The target is a nucleotide-binding universal stress protein of the UspA family, from the Rhizobium/Agrobacterium group.

Target sequence: MYKRIIAAVDIAKMDRAKRILCRADALADEDGEVIVMSVIEDVPGYLVADLAQDYVDRAIMTAEKKLEELCAKTGIRAVVEVRAGKCASAILTVAGERDADLIVLGSHVPDISNYFLGANADRIVRHARCSVLIDRH

Starting nanobody (numbered sequentially, not by an antibody scheme): QVQLVESGGGLVQAGGSLRLSCAASRSISRIQLMGWYRQAPGKQRELVADITIVGYADYADSVKGRFTIARDNAKNTAYLQMNSLKPEDTAVYYCNALPSKSSQAELWGQGTQVTVSS

Folding the sequences together gives this model.
């Protein structure tokens, strides 16, 4: 069982996010902490600086609300963390900051090849200093 | 080891109903997520419905309004009521359970055949 688990989820795929969060909760110690996190990557390039920051702030608020709703719908008490930036880098940064001993990810591998990882998952697996679990569905 | 016991499949005419049951071993004290997936020949396995320990249910779009999932936490059992069945619902239905706070892995049933004739 693990003490500090990062459940890294994509809020565009809430059905998979639910499963990833439930998997992290299954693996946590009774006193273990689950951090459910998402990363805001895409900022429209046409936005000027002030509008870009407002967009990021609103996107963070929306993601936080979705993750809070997910916690309520599952009955899982998790810390909600939303970051802006590059997905793999942000996840690795939070894992280091929180002293995580497990990162739980979904797979974005095409349906024919269950052996390939998406670019973010591949980078996380290669660079993480803790265990990484890939939830394949 | 822990197992899931499935029941309720069979052959039914279009428009008919079936009720699937899935019971997990009582040695599992807590199951976070229970549900069903289905797989038709030549297709990928897809989620049909699942339900969390607090009773929040989700459904595939193709079954909304026709299927209802429920669970009895005291019995570690989930139920899938399938109404207004169509030939495209024909598949092997697999129960799935994810224990909470456990060293045990995700559990899958053996599968039960549901066949809907026109």
């Amino acid at each position: 069982m693990y003490k500090r688990i990062i459940a890294a989820v994509d809020i565009a795929k809430m059905d998979r996010a639910k499963r990833i969060l439930c998997r992290a909760d299954a693996l946590a110690d009774e006193d273990g902490e689950v951090i459910v996190m998402s990363v805001i990557e895409d900022v429209p390039g046409y936005l000027v600086a002030d509008l870009a920051q407002d967009y990021v702030d609103r996107a963070i608020m929306t993601a936080e609300k979705k993750l809070e709703e997910l916690c309520a719908k599952t009955g899982i008490r998790a810390v909600v963390e939303v970051r802006a930036g590059k997905c793999a880098s942000a996840i690795l940064t939070v894992a280091g900051e929180r002293d995580a001993d497990l990162i739980v990810l979904g797979s974005h591998v095409p349906d024919i090849s269950n052996y390939f990882l998406g670019a973010n998952a591949d980078r996380i697996v290669r660079h993480a200093r803790c265990s990484v679990l890939i939830d394949r569905h | 080891q822990v197992q899931l016991v499935e029941s309720g499949g069979g052959l039914v005419q279009a428009g008919g109903s079936l009720r699937l049951s899935c019971a997990a071993s009582r040695s599992i004290s807590r199951i976070q997520l229970m549900g069903w997936y289905r797989q038709a020949p030549g297709k990928q396995r897809e989620l049909v419905a699942d339900i969390t320990i607090v009773g929040y249910a989700d459904y595939a779009d193709s079954v909304k309004g026709r299927f209802t999932i429920a669970r009895d936490n005291a019995k570690n059992t989930a139920y899938l009521q399938m109404n207004s069945l169509k030939p495209e619902d024909t598949a092997v239905y697999y129960c799935n359970a994810l224990p909470s706070k456990s060293s045990q892995a995700e559990l899958w049933g053996q599968g039960t055949q549901v066949t809907v004739s026109s």

All structures and binding changes here are computational predictions, and none has been confirmed by measurement.

## Mutant 1: S103G

S103G is expected to strengthen the complex with the target. In the binder's CDR3, Ser103 only grazes target Met1, whereas Gly103 makes a backbone-to-backbone hydrogen bond with target Ala26. Glycine's flexibility probably helps the loop settle against the end of that helix. This mutant becomes the template for further mutations.

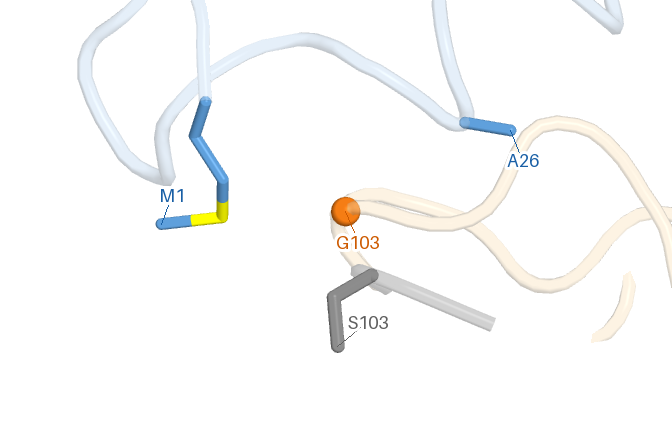
S103G near target Met1 and Ala26, with the old side chain in gray, the new residue in orange and target residues in blue. In every panel, a dashed line is a polar contact in that particular model; the text follows the consensus of the predictions, so the two can differ.

## Mutant 2: Y56R

Carrying Y56R, the nanobody is predicted to bind more weakly than the template. Both side chains at this CDR2 position lie against target Lys73, but arginine puts a positive charge beside it. That may outweigh the new salt bridge from binder Asp58 to the same lysine, and Tyr56 stays.

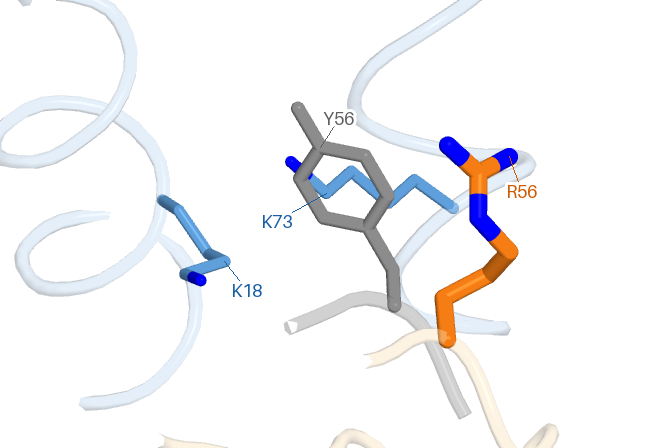
Y56R with target Lys18 and Lys73.

## Mutant 3: Q32S/Y56F/P99G/G103S

If the binder takes on Q32S/Y56F/P99G/G103S, its modelled engagement with the target is roughly preserved. Ser32 in CDR1 gives up contact with target Ile76, and Ser103 loses the backbone bond to target Ala26. Phe56 still rests on target Lys73, and position 99 stays peripheral. Something may offset the loss of Gly103, but the contacts don't establish what. The template is unchanged.

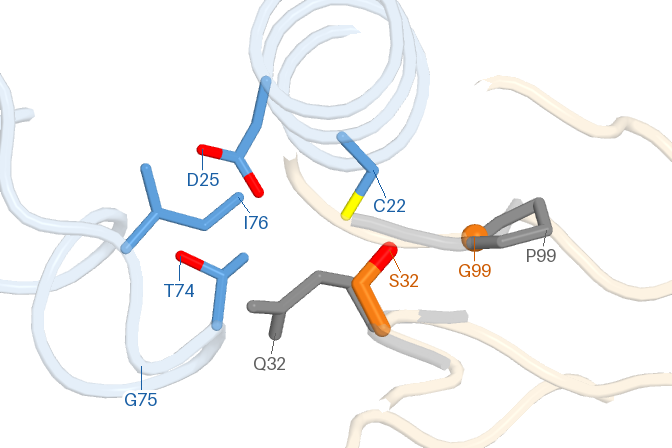
Q32S and P99G with target Cys22, Asp25 and Thr74 to Ile76.

## Mutant 4: D58R

Note that D58R is expected to weaken the complex severely. Asp58 in CDR2 forms a salt bridge with target Lys18, while the mutant cannot be placed reliably on the target. A plausible cause is repulsion between the new arginine and target Lys18 and Arg19. The template keeps Asp58.

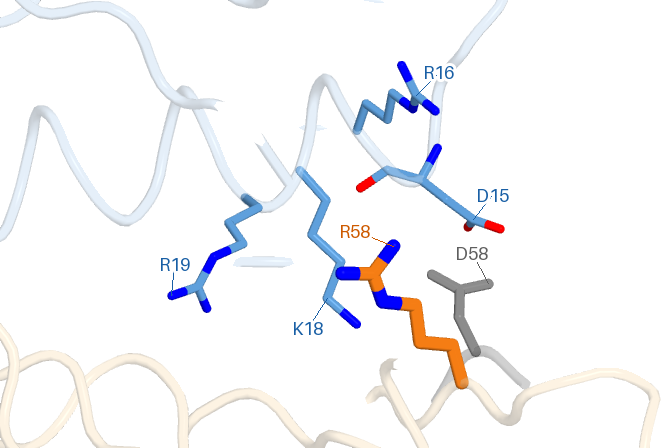
D58R with target Asp15, Arg16, Lys18 and Arg19.

## Mutant 5: V54W/D58I/S100L/A105P

With V54W/D58I/S100L/A105P, the nanobody is predicted to be a far weaker binder than the template. Originally, Val54 touches target Lys73, Asp58 pairs with target Lys18, Ser100 hydrogen-bonds to target Asp25, and Ala105 sits at the rim. The mutant has no dependable binding geometry. Added bulk, lost polar partners or a stiffer CDR3 could each contribute, and the whole set is dropped.

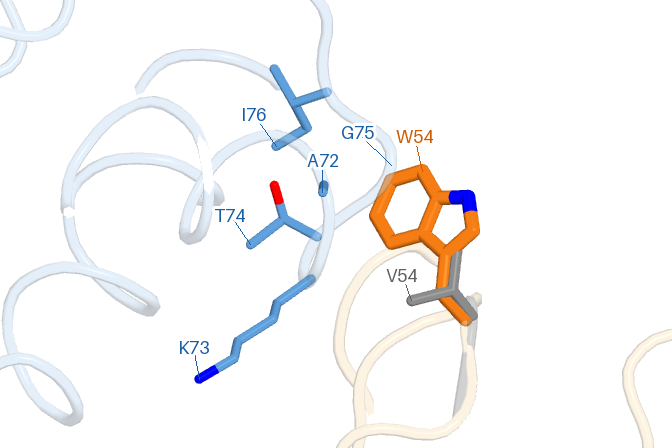
V54W laid onto the template's pose, beside target Ala72 to Ile76.

## Mutant 6: T52V

If the binder takes on T52V, its engagement is predicted to suffer. Thr52 in CDR2 nestles against target Lys73 and Thr74 and hydrogen-bonds to the Lys73 backbone. Valine is similar in shape and contacts target Lys18 and Thr74, but it has no hydroxyl to make that bond. This probably explains the loss, and Thr52 stays.

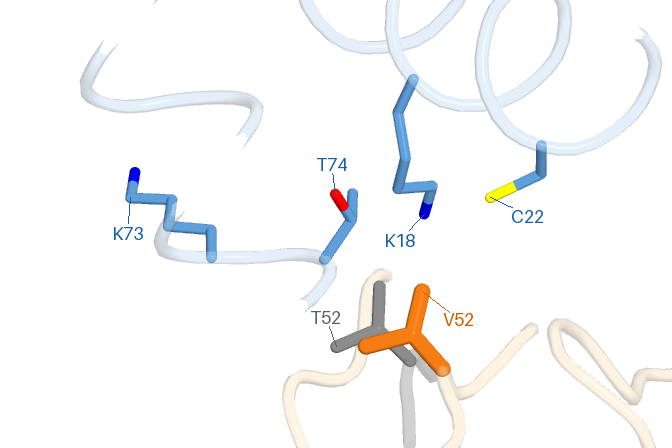
T52V with target Lys18, Cys22, Lys73 and Thr74.

## Mutant 7: R30N/S100A/S102G/A105T

R30N/S100A/S102G/A105T is expected to leave the complex about as stable as before. Binder positions 30 and 105 lose only glancing contacts. Ala100 cannot keep the side-chain bond to target Asp25, while Gly102 shifts its backbone bond from target Ala26 to Ala28, which binder Gly103 now also engages. The new backbone pairing may balance the losses. None of these mutations is kept.

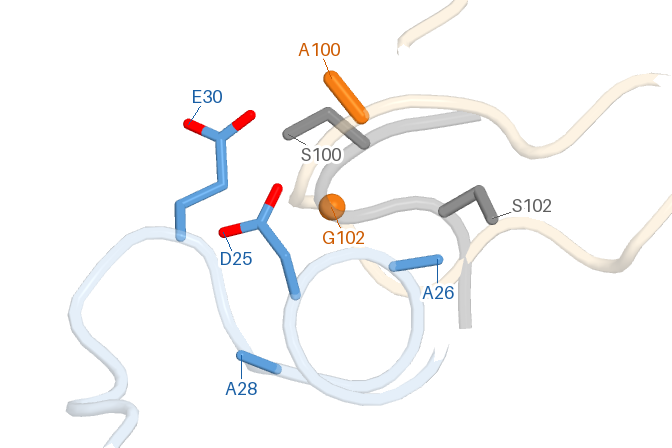
S102G and S100A with target Asp25, Ala26, Ala28 and Glu30.

## Mutant 8: T52Q/Y56D/P99I/S100H

Carrying T52Q/Y56D/P99I/S100H, the nanobody has far weaker predicted binding than the template. Several contacts look reasonable: Asp56 forms a salt bridge with target Lys73, His100 keeps a hydrogen bond to target Asp25, and Ile99 remains marginal. Gln52, however, loses the bond to the target's Lys73 backbone and leans on Lys18 instead. That echoes T52V, though the contacts don't explain so large a drop. The set is discarded.

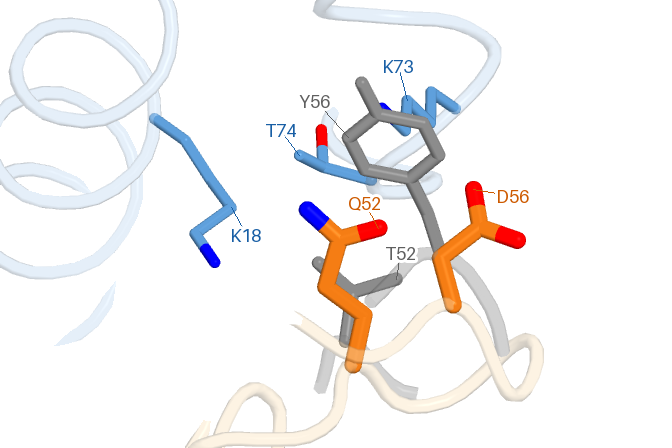
T52Q and Y56D with target Lys18, Lys73 and Thr74.

## Mutant 9: L98F

If the binder takes on L98F, its engagement is predicted to be enhanced. In the template's CDR3, Leu98 rests on target Cys22, whereas Phe98 spans target Arg19, Cys22 and Arg23. The broad ring seems to suit this helix face, where a small cysteine leaves room between long arginine side chains. Binder Gln32 also gains a hydrogen bond to the backbone of target Gly75. L98F joins S103G in the template.

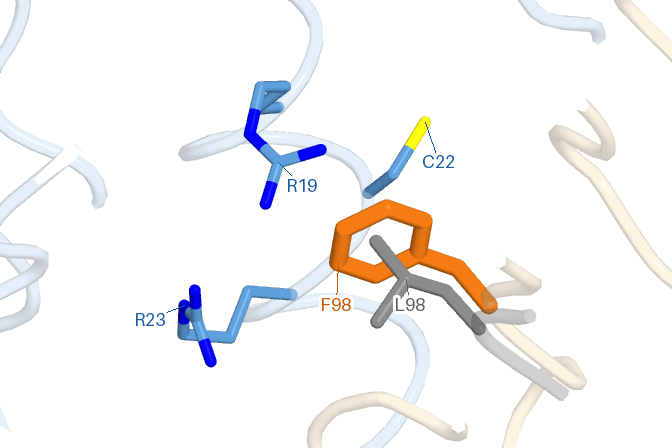
L98F with target Arg19, Cys22 and Arg23.

## Mutant 10: L33F/F98T/S100P/S102N

L33F/F98T/S100P/S102N is expected to weaken the complex greatly. In the template, Leu33 and Phe98 meet around target Cys22, while Ser100 and Ser102 bond to target Asp25 and Ala26. No trustworthy arrangement emerges for the mutant. Removing the ring at 98 and constraining CDR3 with proline are reasonable suspects, but neither is tested alone. The template stands.

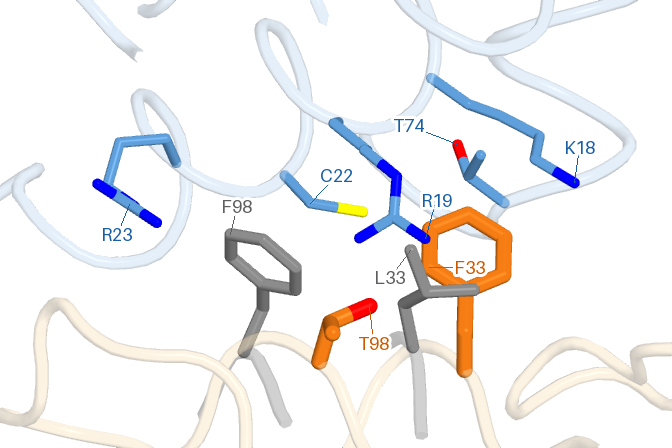
L33F and F98T with target Lys18, Arg19, Cys22, Arg23 and Thr74.

## Mutant 11: Y56F

With Y56F alone, predicted binding is essentially no different from the template's. Phenylalanine lies against target Lys73 as tyrosine does, suggesting that the ring supplies the useful contact and the hydroxyl is dispensable. The template is left as it is.

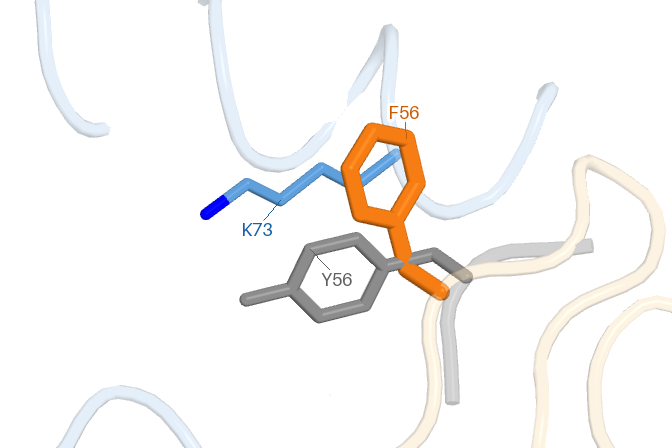
Y56F beside target Lys73.

## Mutant 12: L33Y

If the binder takes on L33Y, its modelled engagement is impaired. Leu33 in CDR1 sits against target Lys18 and Cys22. Tyrosine keeps both and adds a hydrogen bond to target Arg19, but binder Tyr37 loses contact with that arginine, and binder Gln32 loses its bond to the backbone of target Thr74. The larger ring may disturb its neighbours, and Leu33 stays.

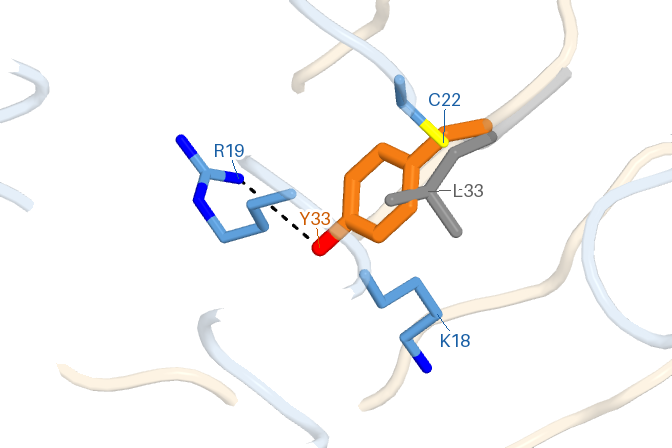
L33Y with target Lys18, Arg19 and Cys22.

## Mutant 13: D58F

Note that D58F is expected to leave the strength of the complex about the same. The salt bridge to target Lys18 disappears, and Phe58 lies against target Asp15 instead. The bridge therefore looks replaceable, which suggests that D58R suffers mainly from its added positive charge. D58F is not carried forward.

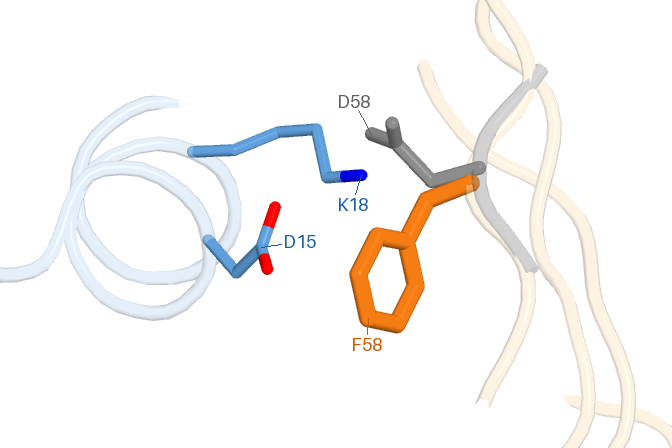
D58F with target Asp15 and Lys18.

## Mutant 14: Q32A/Y56F/N96D/K101Q

Carrying Q32A/Y56F/N96D/K101Q, the nanobody is predicted to bind more strongly than the template. Gln101 keeps the backbone pairing with target Asp25 and, while losing a bond to target Asp29, adds bonds to the backbones of target Glu30 and Gly32. Binder Ser102 gains bonds to target Ala26 and Ala28.

Ala32 still touches target Ile76 but gives up glutamine's hydrogen bonds, Phe56 stays on target Lys73, and Asp96 loses the bond to target Arg19. A closer CDR3 fit may drive the gain, although no single mutation can be credited. All four enter the template.

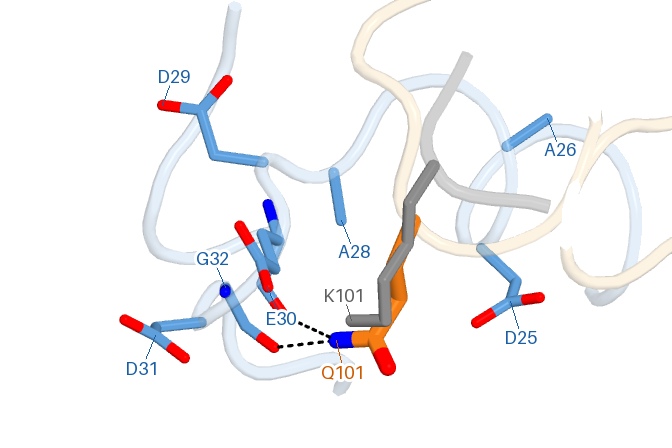
K101Q with target Asp25, Ala26 and the loop from Ala28 to Gly32.

## Mutant 15: R30Q/T52F/S100K/Q101N

If the binder takes on R30Q/T52F/S100K/Q101N, its engagement is expected to be impaired. Gln30 loses a bond to the backbone of target Gly75, and Lys100 turns toward that glycine, leaving target Asp25. The shorter Asn101 no longer reaches target Gly32. Phe52 touches more of the target but lacks the bond to its Lys73 backbone. The extra packing apparently fails to repay the lost polar contacts, and the set is dropped.

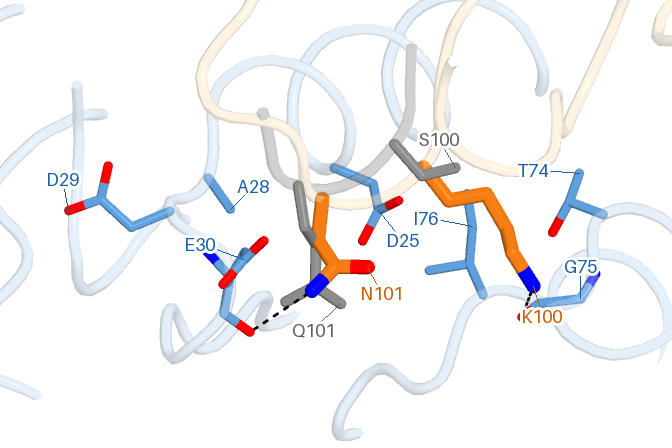
Q101N and S100K with target Asp25, Ala28 to Glu30 and Thr74 to Ile76.

## The final design and what the target wants

The best design is mutant 14, which carries Q32A/Y56F/N96D/L98F/K101Q/S103G and is predicted to bind far better than the starting nanobody.

Final sequence: QVQLVESGGGLVQAGGSLRLSCAASRSISRIALMGWYRQAPGKQRELVADITIVGFADYADSVKGRFTIARDNAKNTAYLQMNSLKPEDTAVYYCDAFPSQSGQAELWGQGTQVTVSS

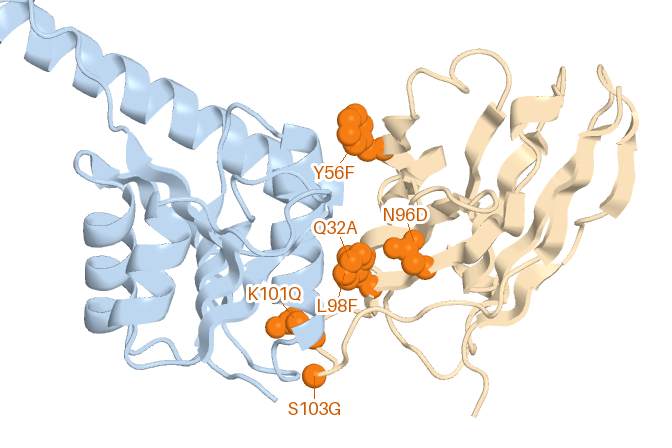
The final complex, with the target in pale blue, the binder in pale orange and side chains that differ from the start as orange spheres.

The predictions favor a binder that covers the helix face around target Cys22 with phenylalanine at 98 and leucine at 33. They also favor CDR3 residues 101 to 104 pairing with the target's backbone at Asp25, Ala26, Ala28 and Glu30. Glycine at binder position 103 helps on its own, while glutamine at 101 is supported only as part of a group.

In CDR2, the preferred residues are threonine at 52, whose hydroxyl reaches the backbone of target Lys73, and an aromatic ring at 56 against that lysine's side chain. Binder Asp50, Asp58 and Glu106 complement target Lys18, Arg19 and Arg23, although position 58 also tolerates phenylalanine.

The predictions argue against arginine at binder positions 56 or 58, tyrosine at 33, and replacing Thr52. On this surface, a larger side chain can add contacts and still lower predicted affinity, so check what it displaces.